The binder covers a mostly helical face of a tail assembly chaperone from Bacillaceae. Leucine, methionine and phenylalanine side chains make much of this surface greasy, with a loop along one side and polar and acidic residues scattered around it.

The target sequence is: MVVINLDRPRILRFGHKALKLMTTLTGKDFNNFEIDNANFEDLEKIMYCGLLYDAKENNETLKLEDMEDLLDEADTYTEIMEKMQLALDAAFGQMAADQKNLQRIVDQKKKK

The starting binder, a helical miniprotein of 93 residues, is: SNKAEEIEEKLKEAEGYAKEEPGIKSSIKSLISIIKLVIALAKKDDDNKDEIMLLLFMIKFRLYITLYLAKNETLKNKVVDLIDLVDEVAAEN

Predicted starting complex, target first:
Amino acid sequence: MVVINLDRPRILRFGHKALKLMTTLTGKDFNNFEIDNANFEDLEKIMYCGLLYDAKENNETLKLEDMEDLLDEADTYTEIMEKMQLALDAAFGQMAADQKNLQRIVDQKKKK
Amino acid sequence: SNKAEEIEEKLKEAEGYAKEEPGIKSSIKSLISIIKLVIALAKKDDDNKDEIMLLLFMIKFRLYITLYLAKNETLKNKVVDLIDLVDEVAAEN
């Protein structure tokens, strides 16, 4: 469980649903997606998706427009990036645990 | 395409430059696992395009985080090249 300290400790979690929402919400094709010092908008959208689980568990309505002020509560930009890395590692760890099932499906299709 | 396999090779090379940054090295190992899954899914005639795009987006996102956190300049340059390759694979998908 990855926790990021903002206005309160919040769970940062990228389930499959959050990852899919992330691609839709950015509204950009793949080549236009980037994270850098000059483009915090995509960071805000990504973090919004990762914090929706916590908001739901706490009966809160989290709005994308609130993300700028919410992320300003973090100690540093580096902490946000480190927590995202940890949360994405956890998300892939779940997908990798199912890698055996995905590979079995792929292997079944190969036998044509 | 062979570009996804090139990404795997370049990630393994980049791992060598992360020896003094254990968090970065661990992240690169995770990226290698993700690209291997992309390669496996891409070898089938199935409609796996949506799953492949999600995995490529996850790889690109993590490469940007790595670029921000990494301190070794050679590693940073390799990550920039990797991001370009990921964009090429996504365009082919």
């Amino acid at each position: 469980m990855v926790v990021i300290n903002l206005d309160r400790p919040r769970i940062l979690r990228f389930g499959h649903k959050a990852l899919k929402l992330m691609t839709t919400l950015t509204g950009k094709d793949f080549n236009n997606f980037e994270i850098d010092n000059a483009n915090f908008e995509d960071l805000e959208k990504i973090m919004y998706c990762g914090l929706l689980y916590d908001a739901k568990e706490n009966n809160e309505t989290l709005k994308l427009e609130d993300m700028e002020d919410l992320l300003d509560e973090a100690d540093t930009y580096t902490e946000i990036m480190e927590k995202m890395q940890l949360a994405l590692d956890a998300a892939f760890g779940q997908m990798a645990a199912d890698q055996k099932n995905l590979q079995r499906i792929v292997d079944q299709k190969k036998k044509k | 395409s062979n570009k996804a396999e090139e990404i795997e090779e370049k990630l393994k090379e980049a791992e060598g430059y992360a020896k003094e940054e254990p968090g970065i090295k661990s992240s690169i190992k995770s990226l290698i696992s993700i690209i291997k899954l992309v390669i496996a899914l891409a070898k089938k005639d199935d409609d796996n395009k949506d799953e492949i795009m999600l995995l490529l987006f996850m790889i690109k996102f993590r490469l940007y985080i790595t670029l921000y956190l990494a301190k070794n300049e050679t590693l940073k340059n390799k990550v920039v090249d990797l991001i370009d390759l990921v964009d090429e694979v996504a365009a082919e998908n």

The binder's third helix supplies most of the starting contacts, running from target Leu19 and Phe30, past the loop bearing Phe33 and Ile35, to Tyr77 and Met81. Its second helix meets target Phe92, and its fourth meets target Phe30. All structures and outcomes here are computed, with each mutation's effect inferred from a modelled complex and never measured. Mutations always refer to the binder, and each design is built from and compared with the working design, the best so far.

The first design, Leu54Val + Tyr64Lys, has about the same predicted affinity as the starting binder. Valine at 54 trades target Leu19 for Thr23 and Val106. Lysine at 64 lies against target Phe33 and Ile35, as the tyrosine does, and forms a salt bridge with Glu34. The new charge pair brings no net gain in this combination, and neither mutation is kept.

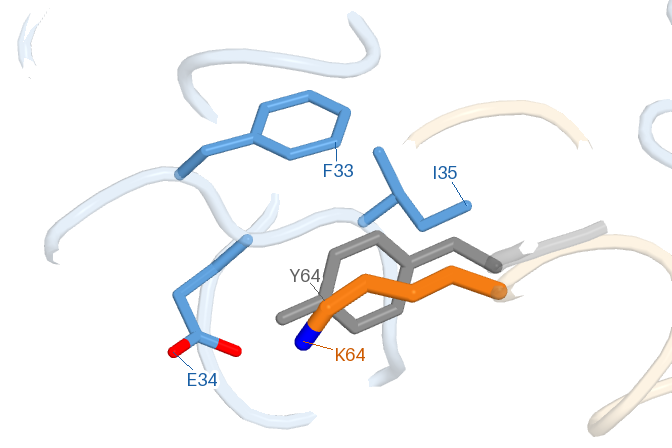
Tyr64Lys beside target Phe33, Glu34 and Ile35, with the old side chain gray, the new one orange and the target's residues blue. Throughout, dashed lines are the polar contacts of just the one model drawn; the text counts only contacts that most of the models share.

After Ile34Leu + Phe61Leu, the binder is predicted to hold the target far more tightly. Position 34 still meets target Phe92. Leucine at 61 gives up target Met84 but keeps Phe33, Ile35, Ile46 and Leu88, while binder Met58 gains target Leu19 and binder Leu69 gains target Met81. A smaller side chain in this hydrophobic pocket may let the helix settle more closely, though either mutation could be responsible. Both enter the working design.

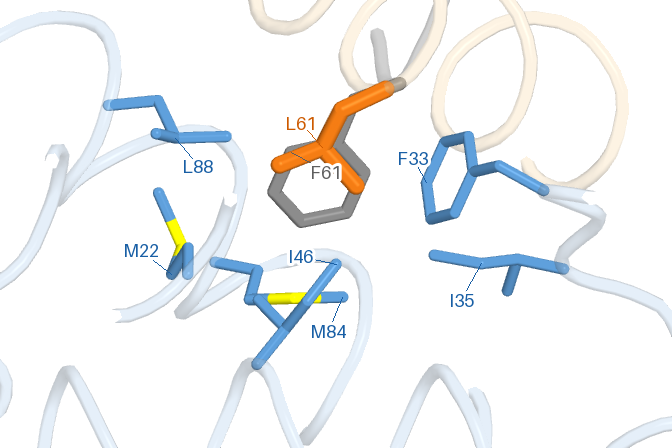
Phe61Leu among target Met22, Phe33, Ile35, Ile46, Met84 and Leu88.

Of the working design and Tyr68His + Ala90Gln, the working design is the better predicted binder by far. Binder Tyr68 spreads over target Tyr77, Thr78 and Met81 and hydrogen-bonds to Thr78, whereas the shorter histidine retains only Met81. Glutamine at 90 only grazes target Phe30, where alanine sits snugly, and binder Met53 and Leu56 also lose that ring. Both ends of the interface suffer, so the blame cannot be divided.

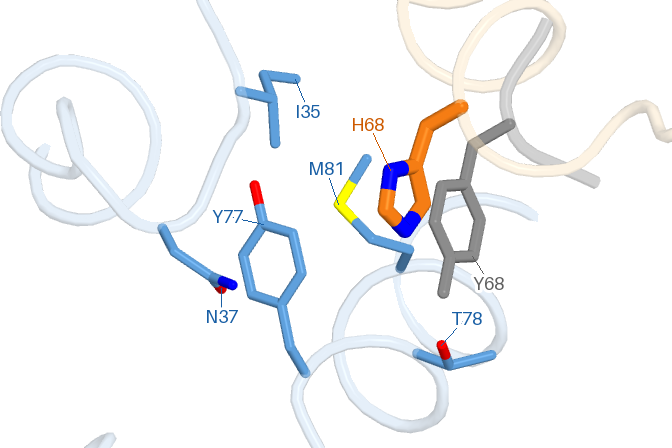
Tyr68His near target Ile35, Tyr77, Thr78 and Met81.

With Ser30Tyr + Lys60Val, predicted affinity is far lower, and the binder cannot be placed reliably. In the working design, binder Ser30 hydrogen-bonds to target Asp89, while binder Lys60 lies along target Phe30 and Phe33 and hydrogen-bonds to their backbone. Valine cannot make those side-chain bonds, and tyrosine may be too bulky at 30, but there are no trustworthy new contacts to test either idea.

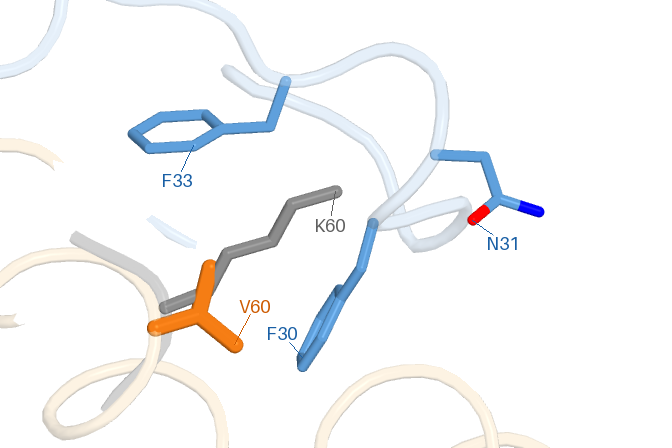
Lys60Val beside target Phe30, Asn31 and Phe33.

After Leu37Arg + Asp87Pro, the modelled grip is about as tight as before, although the binder adopts a different pose. Leucine at 37 only brushes target Phe92, Met95 and Leu102, and arginine instead brushes Asp36. Proline at 87 loses the aspartate's contact with target Asn31. These contacts do not explain the tie, and the working design stands.

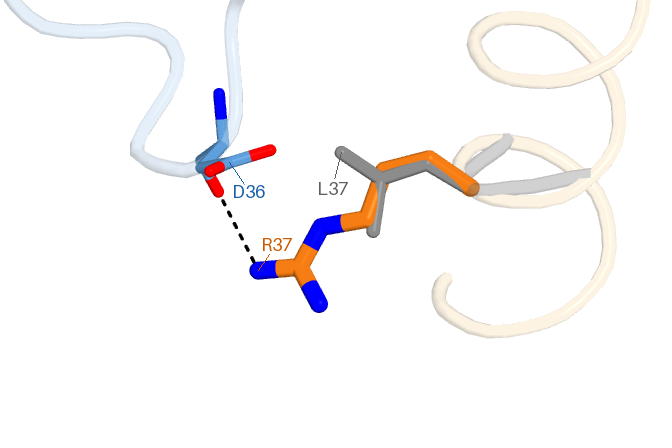
Leu37Arg near target Asp36, with the old binder laid onto the new pose.

Between Ile65Val + Leu69Ile and the working design, the prediction strongly favors the working design. Valine at 65 still reaches target Met81, Met84 and Gln85, and isoleucine at 69 adds Gln85 to Met81 and Glu82. Between them, however, binder Tyr68 loses its contact and hydrogen bond with target Thr78. Reshaping its neighbors may unseat the tyrosine, so even conservative swaps deserve a look beyond the mutated residues.

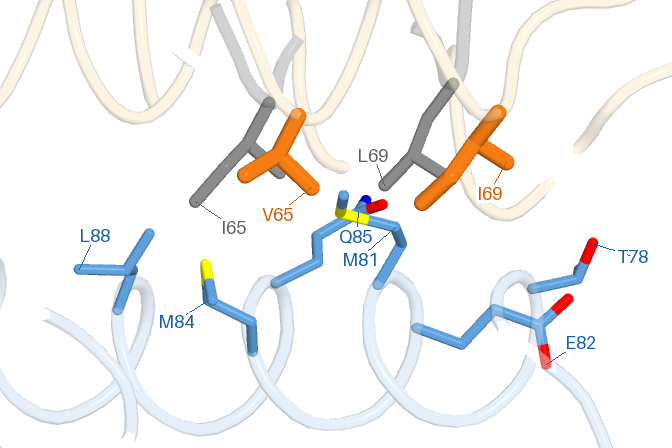
Ile65Val + Leu69Ile facing target Thr78, Met81, Glu82, Met84 and Gln85.

Ile65Met + Tyr68Asn has a much lower predicted affinity than the working design. Methionine keeps the isoleucine's target partners, but the small, polar asparagine abandons target Tyr77, Thr78 and Met81 and merely skims Ile35. The pose shifts, and binder Leu69 parts from target Met81 and Glu82. Losing the broad aromatic ring is a plausible cause, though it is not tested alone.

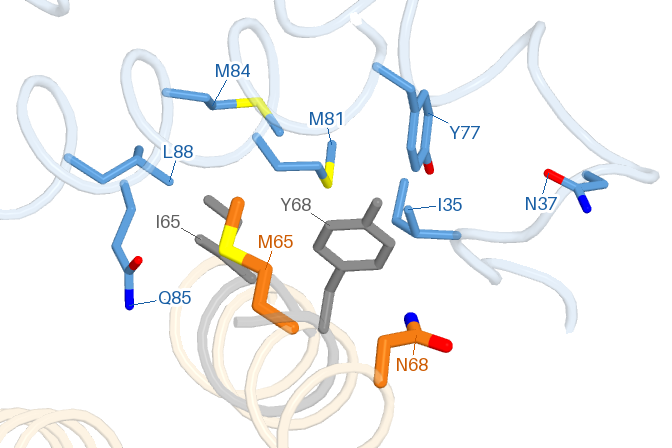
Ile65Met + Tyr68Asn near target Ile35, Tyr77, Met81, Met84 and Gln85.

After Arg62Asp + Ile65Leu, the binder is expected to hold on more loosely, and in a different pose. Arginine at 62 lies against target Leu88 and forms a salt bridge with Asp89, while the aspartate ends up at Phe33. Leucine at 65 leaves the target Met81 patch for faint contacts around Phe30 and Phe92. Repulsion from target Asp89 could drive the move, as could the altered shape at 65.

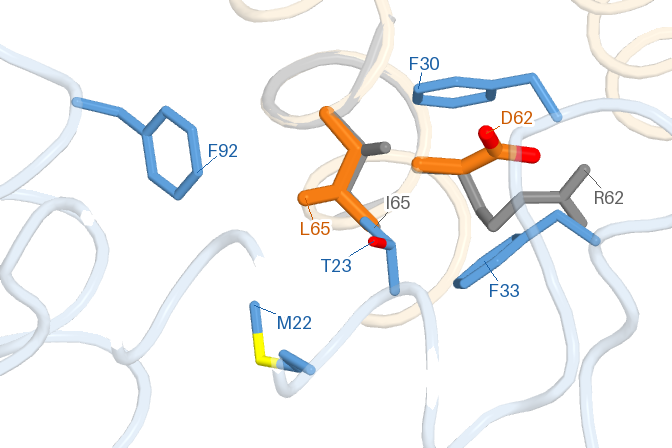
Arg62Asp + Ile65Leu with target Met22, Thr23, Phe30, Phe33 and Phe92, the old binder laid onto the new pose.

Set against Phe57His + Leu69Gln, the working design is much the stronger predicted binder, and the variant finds no dependable placement. Binder Phe57 normally nestles among target Met22, Thr23, Thr26 and Phe33, and binder Leu69 covers target Met81 and Glu82. Both replacements are more polar and probably pay a price for shedding water against largely nonpolar surfaces.

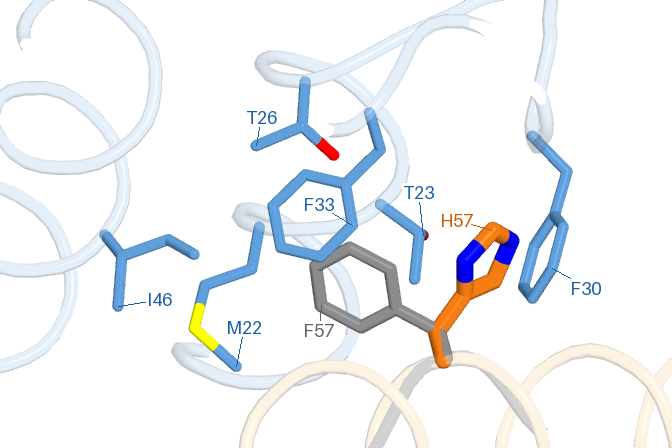
Phe57His among target Met22, Thr23, Thr26 and Phe33, with the variant laid onto the earlier design's pose.

Leu55Met leaves predicted affinity about where it is. Methionine keeps the leucine's contact with target Met95 and extends to Gln99, while binder Ser27 loses a hydrogen bond to target Gln85. This edge position seems to accept either hydrophobic side chain, and leucine stays.

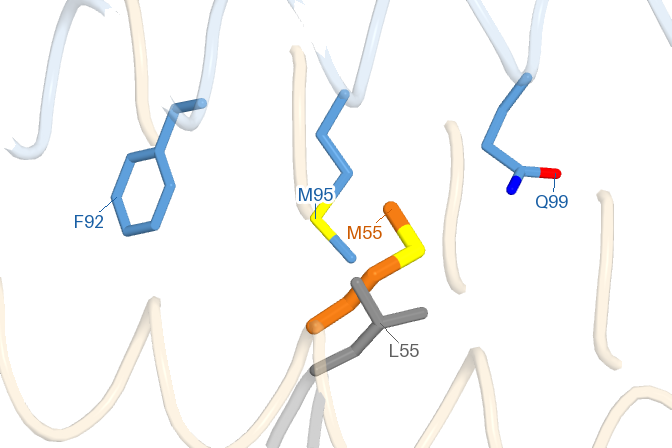
Leu55Met beside target Phe92, Met95 and Gln99.

After Lys60Asn + Ile65Met, the predicted hold is far looser and the pose changes. Asparagine at 60 has none of the lysine's bonds to the backbone of target Phe30 and Phe33, and only glances off Gln85 and Leu88. Methionine at 65 moves from the target Met81 patch to Phe92. Asparagine may be too short to stand in for lysine, but the methionine could contribute too.

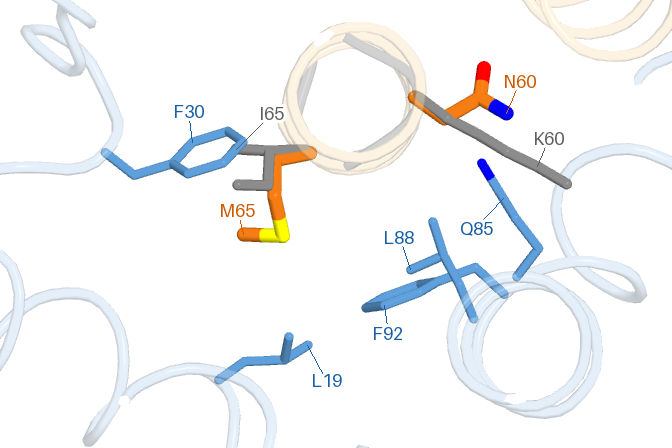
Lys60Asn + Ile65Met with target Phe30, Gln85, Leu88 and Phe92, the old binder laid onto the new pose.

Comparing Leu61Met + Tyr68Glu with the working design, the better modelled binder is the working design. Methionine at 61 keeps the leucine's partners and adds target Met22. Glutamate at 68 retains target Met81 but loses Tyr77 and Thr78, including the hydrogen bond. The contacts point to the missing tyrosine as the likelier cause.

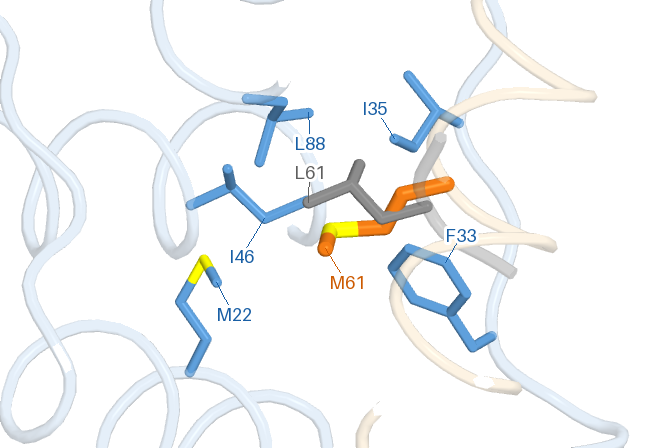
Leu61Met among target Met22, Phe33, Ile35, Ile46 and Leu88.

For Leu37Ala + Leu61Phe, computed affinity is far lower. Alanine gives up the light contacts of binder Leu37 around target Phe92, while the restored phenylalanine adds target Met22 and Met84. Touching more of the target evidently need not mean fitting it better. Together with the earlier gain from Ile34Leu + Phe61Leu, this suggests that the pocket prefers leucine, although neither comparison isolates position 61.

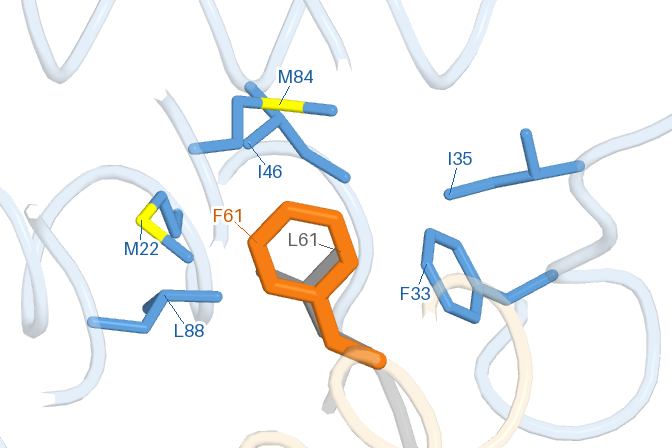
Leu61Phe among target Met22, Phe33, Ile35, Ile46, Met84 and Leu88.

After Arg62Met, the binder is predicted to hold on more tightly. The salt bridge to target Asp89 disappears, the contact with target Leu88 remains, and binder Leu69 gains target Gln85. An uncharged, flexible chain may suit Leu88 better than either arginine or aspartate, since a partly buried charge can cost more than its pairing repays. This mutation acts alone, earns the credit and is carried forward.

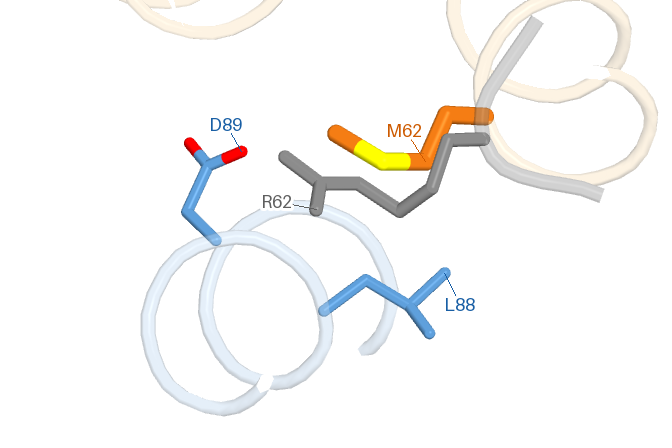
Arg62Met beside target Leu88 and Asp89.

Of Tyr64Glu + Thr66Ala and the working design, the variant is the better predicted binder. Position 64 moves from target Phe33 and Glu34 to Ile35, and alanine at 66 lightly meets target Gln85, where threonine has no lasting contact. Binder Ile65 also gains target Ile35, and binder Asp87 gains target Phe30. Trimming the side chains may let the helix sit closer, and both mutations are kept without separate credit.

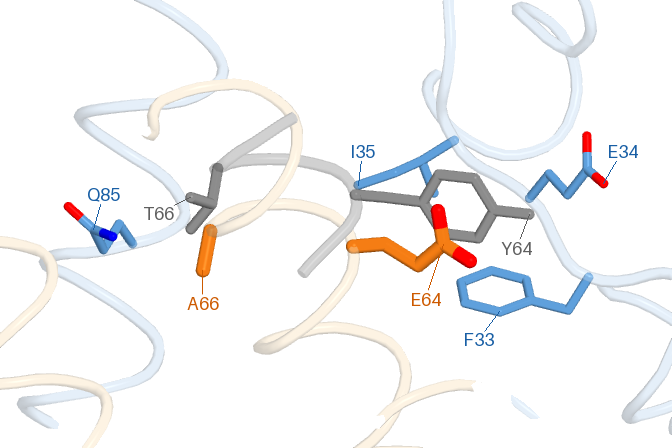
Tyr64Glu + Thr66Ala near target Phe33, Glu34, Ile35 and Gln85.

The predicted affinity of Leu54Phe is about the same as the working design's. The ring keeps target Leu19 and exchanges Lys20 for Thr23 and Lys109, while binder Phe57 loses target Ile46. As with the earlier valine, the position appears to tolerate a change of size without profiting from it. Leucine remains.

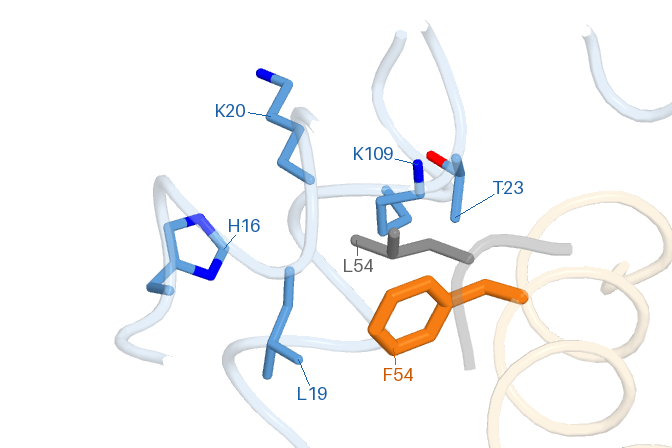
Leu54Phe near target Leu19, Lys20, Thr23 and Lys109.

After Glu64Gln, the binder is expected to hold on about as tightly as before. Glutamine keeps target Ile35, adds Phe33 and hydrogen-bonds to the backbone of both. Those bonds may simply replace bonds to water, and the tie suggests that a negative charge is not essential here. The working design keeps glutamate.

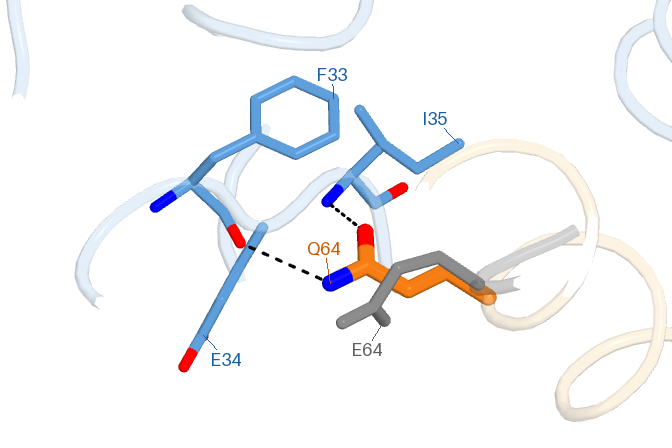
Glu64Gln beside target Phe33, Glu34 and Ile35.

Between Lys60Pro and the working design, the stronger predicted binder is the working design. Proline touches target Phe30, Asn31 and Phe33 but loses the hydrogen bond to the Phe30 backbone, and binder Phe57 and Leu61 lose target Ile46 and Ile35, respectively. Proline may also distort the helix. Like valine and asparagine, it lacks lysine's long reach, and here the loss belongs to position 60 alone.

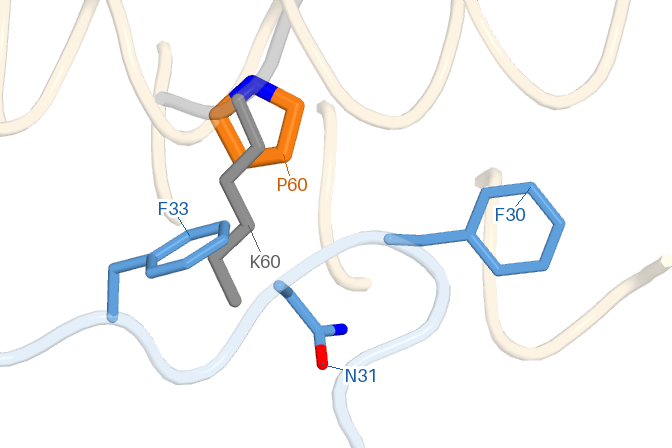
Lys60Pro beside target Phe30, Asn31 and Phe33.

Ile24Val + Ser33Gly has a higher predicted affinity than the working design. Position 24 only skims target Gln85 either way. Glycine at 33 gives up the serine's contact with target Ala96 and its backbone hydrogen bond to Gln99, and just brushes Phe92. Binder Ser27 trades a hydrogen bond to target Asp89 for contact with Gln85. These contacts offer no clear explanation for the gain, and both mutations are adopted.

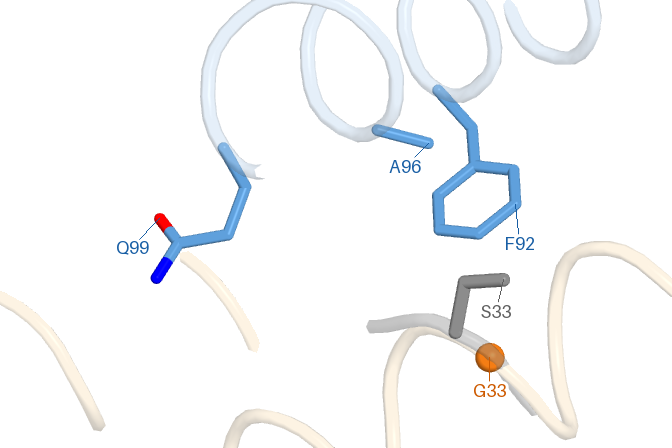
Ser33Gly near target Phe92, Ala96 and Gln99.

This design is the best overall, with a confidently modelled interface and far stronger predicted binding than the start. It carries Ile24Val + Ser33Gly + Ile34Leu + Phe61Leu + Arg62Met + Tyr64Glu + Thr66Ala.

Its sequence is: SNKAEEIEEKLKEAEGYAKEEPGVKSSIKSLIGLIKLVIALAKKDDDNKDEIMLLLFMIKLMLEIALYLAKNETLKNKVVDLIDLVDEVAAEN

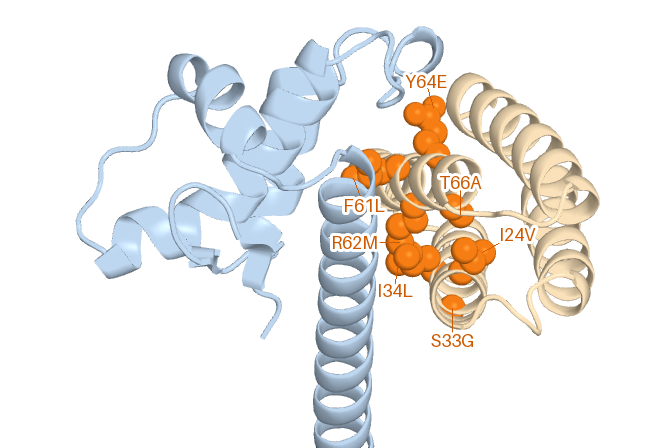
The whole final complex, with the target pale blue, the binder pale orange and the side chains that differ from the start shown as orange spheres.

On this target, the predictions favor a helix with a well-fitted hydrophobic face. At its center, binder Phe57 meets target Met22 and Phe33, binder Met58 reaches target Leu19 and Phe92, leucine at 61 fills the pocket by target Ile35 and Ile46, and methionine at 62 covers target Leu88. Further along, they favor isoleucine at 65 and leucine at 69 around target Met81, with tyrosine at 68 spanning target Tyr77 and bonding to Thr78. Position 60 is best served by lysine, which can both lie along target Phe30 and bond to its backbone. From the flanking helices, binder Ser30 bonds to target Asp89, binder Leu34 meets target Phe92 and binder Ala90 rests on target Phe30.

Positions 54 and 55 accept other hydrophobic residues, and 64 does equally well with glutamate or glutamine. The predictions argue against proline or short side chains at 60, charge at 62, losing the tyrosine at 68, reshaping 65, a return to phenylalanine at 61, and polar replacements at 57 and 69, although most of these warnings rest on paired mutations. Throughout, they appear to reward a close fit more than extra contacts or salt bridges.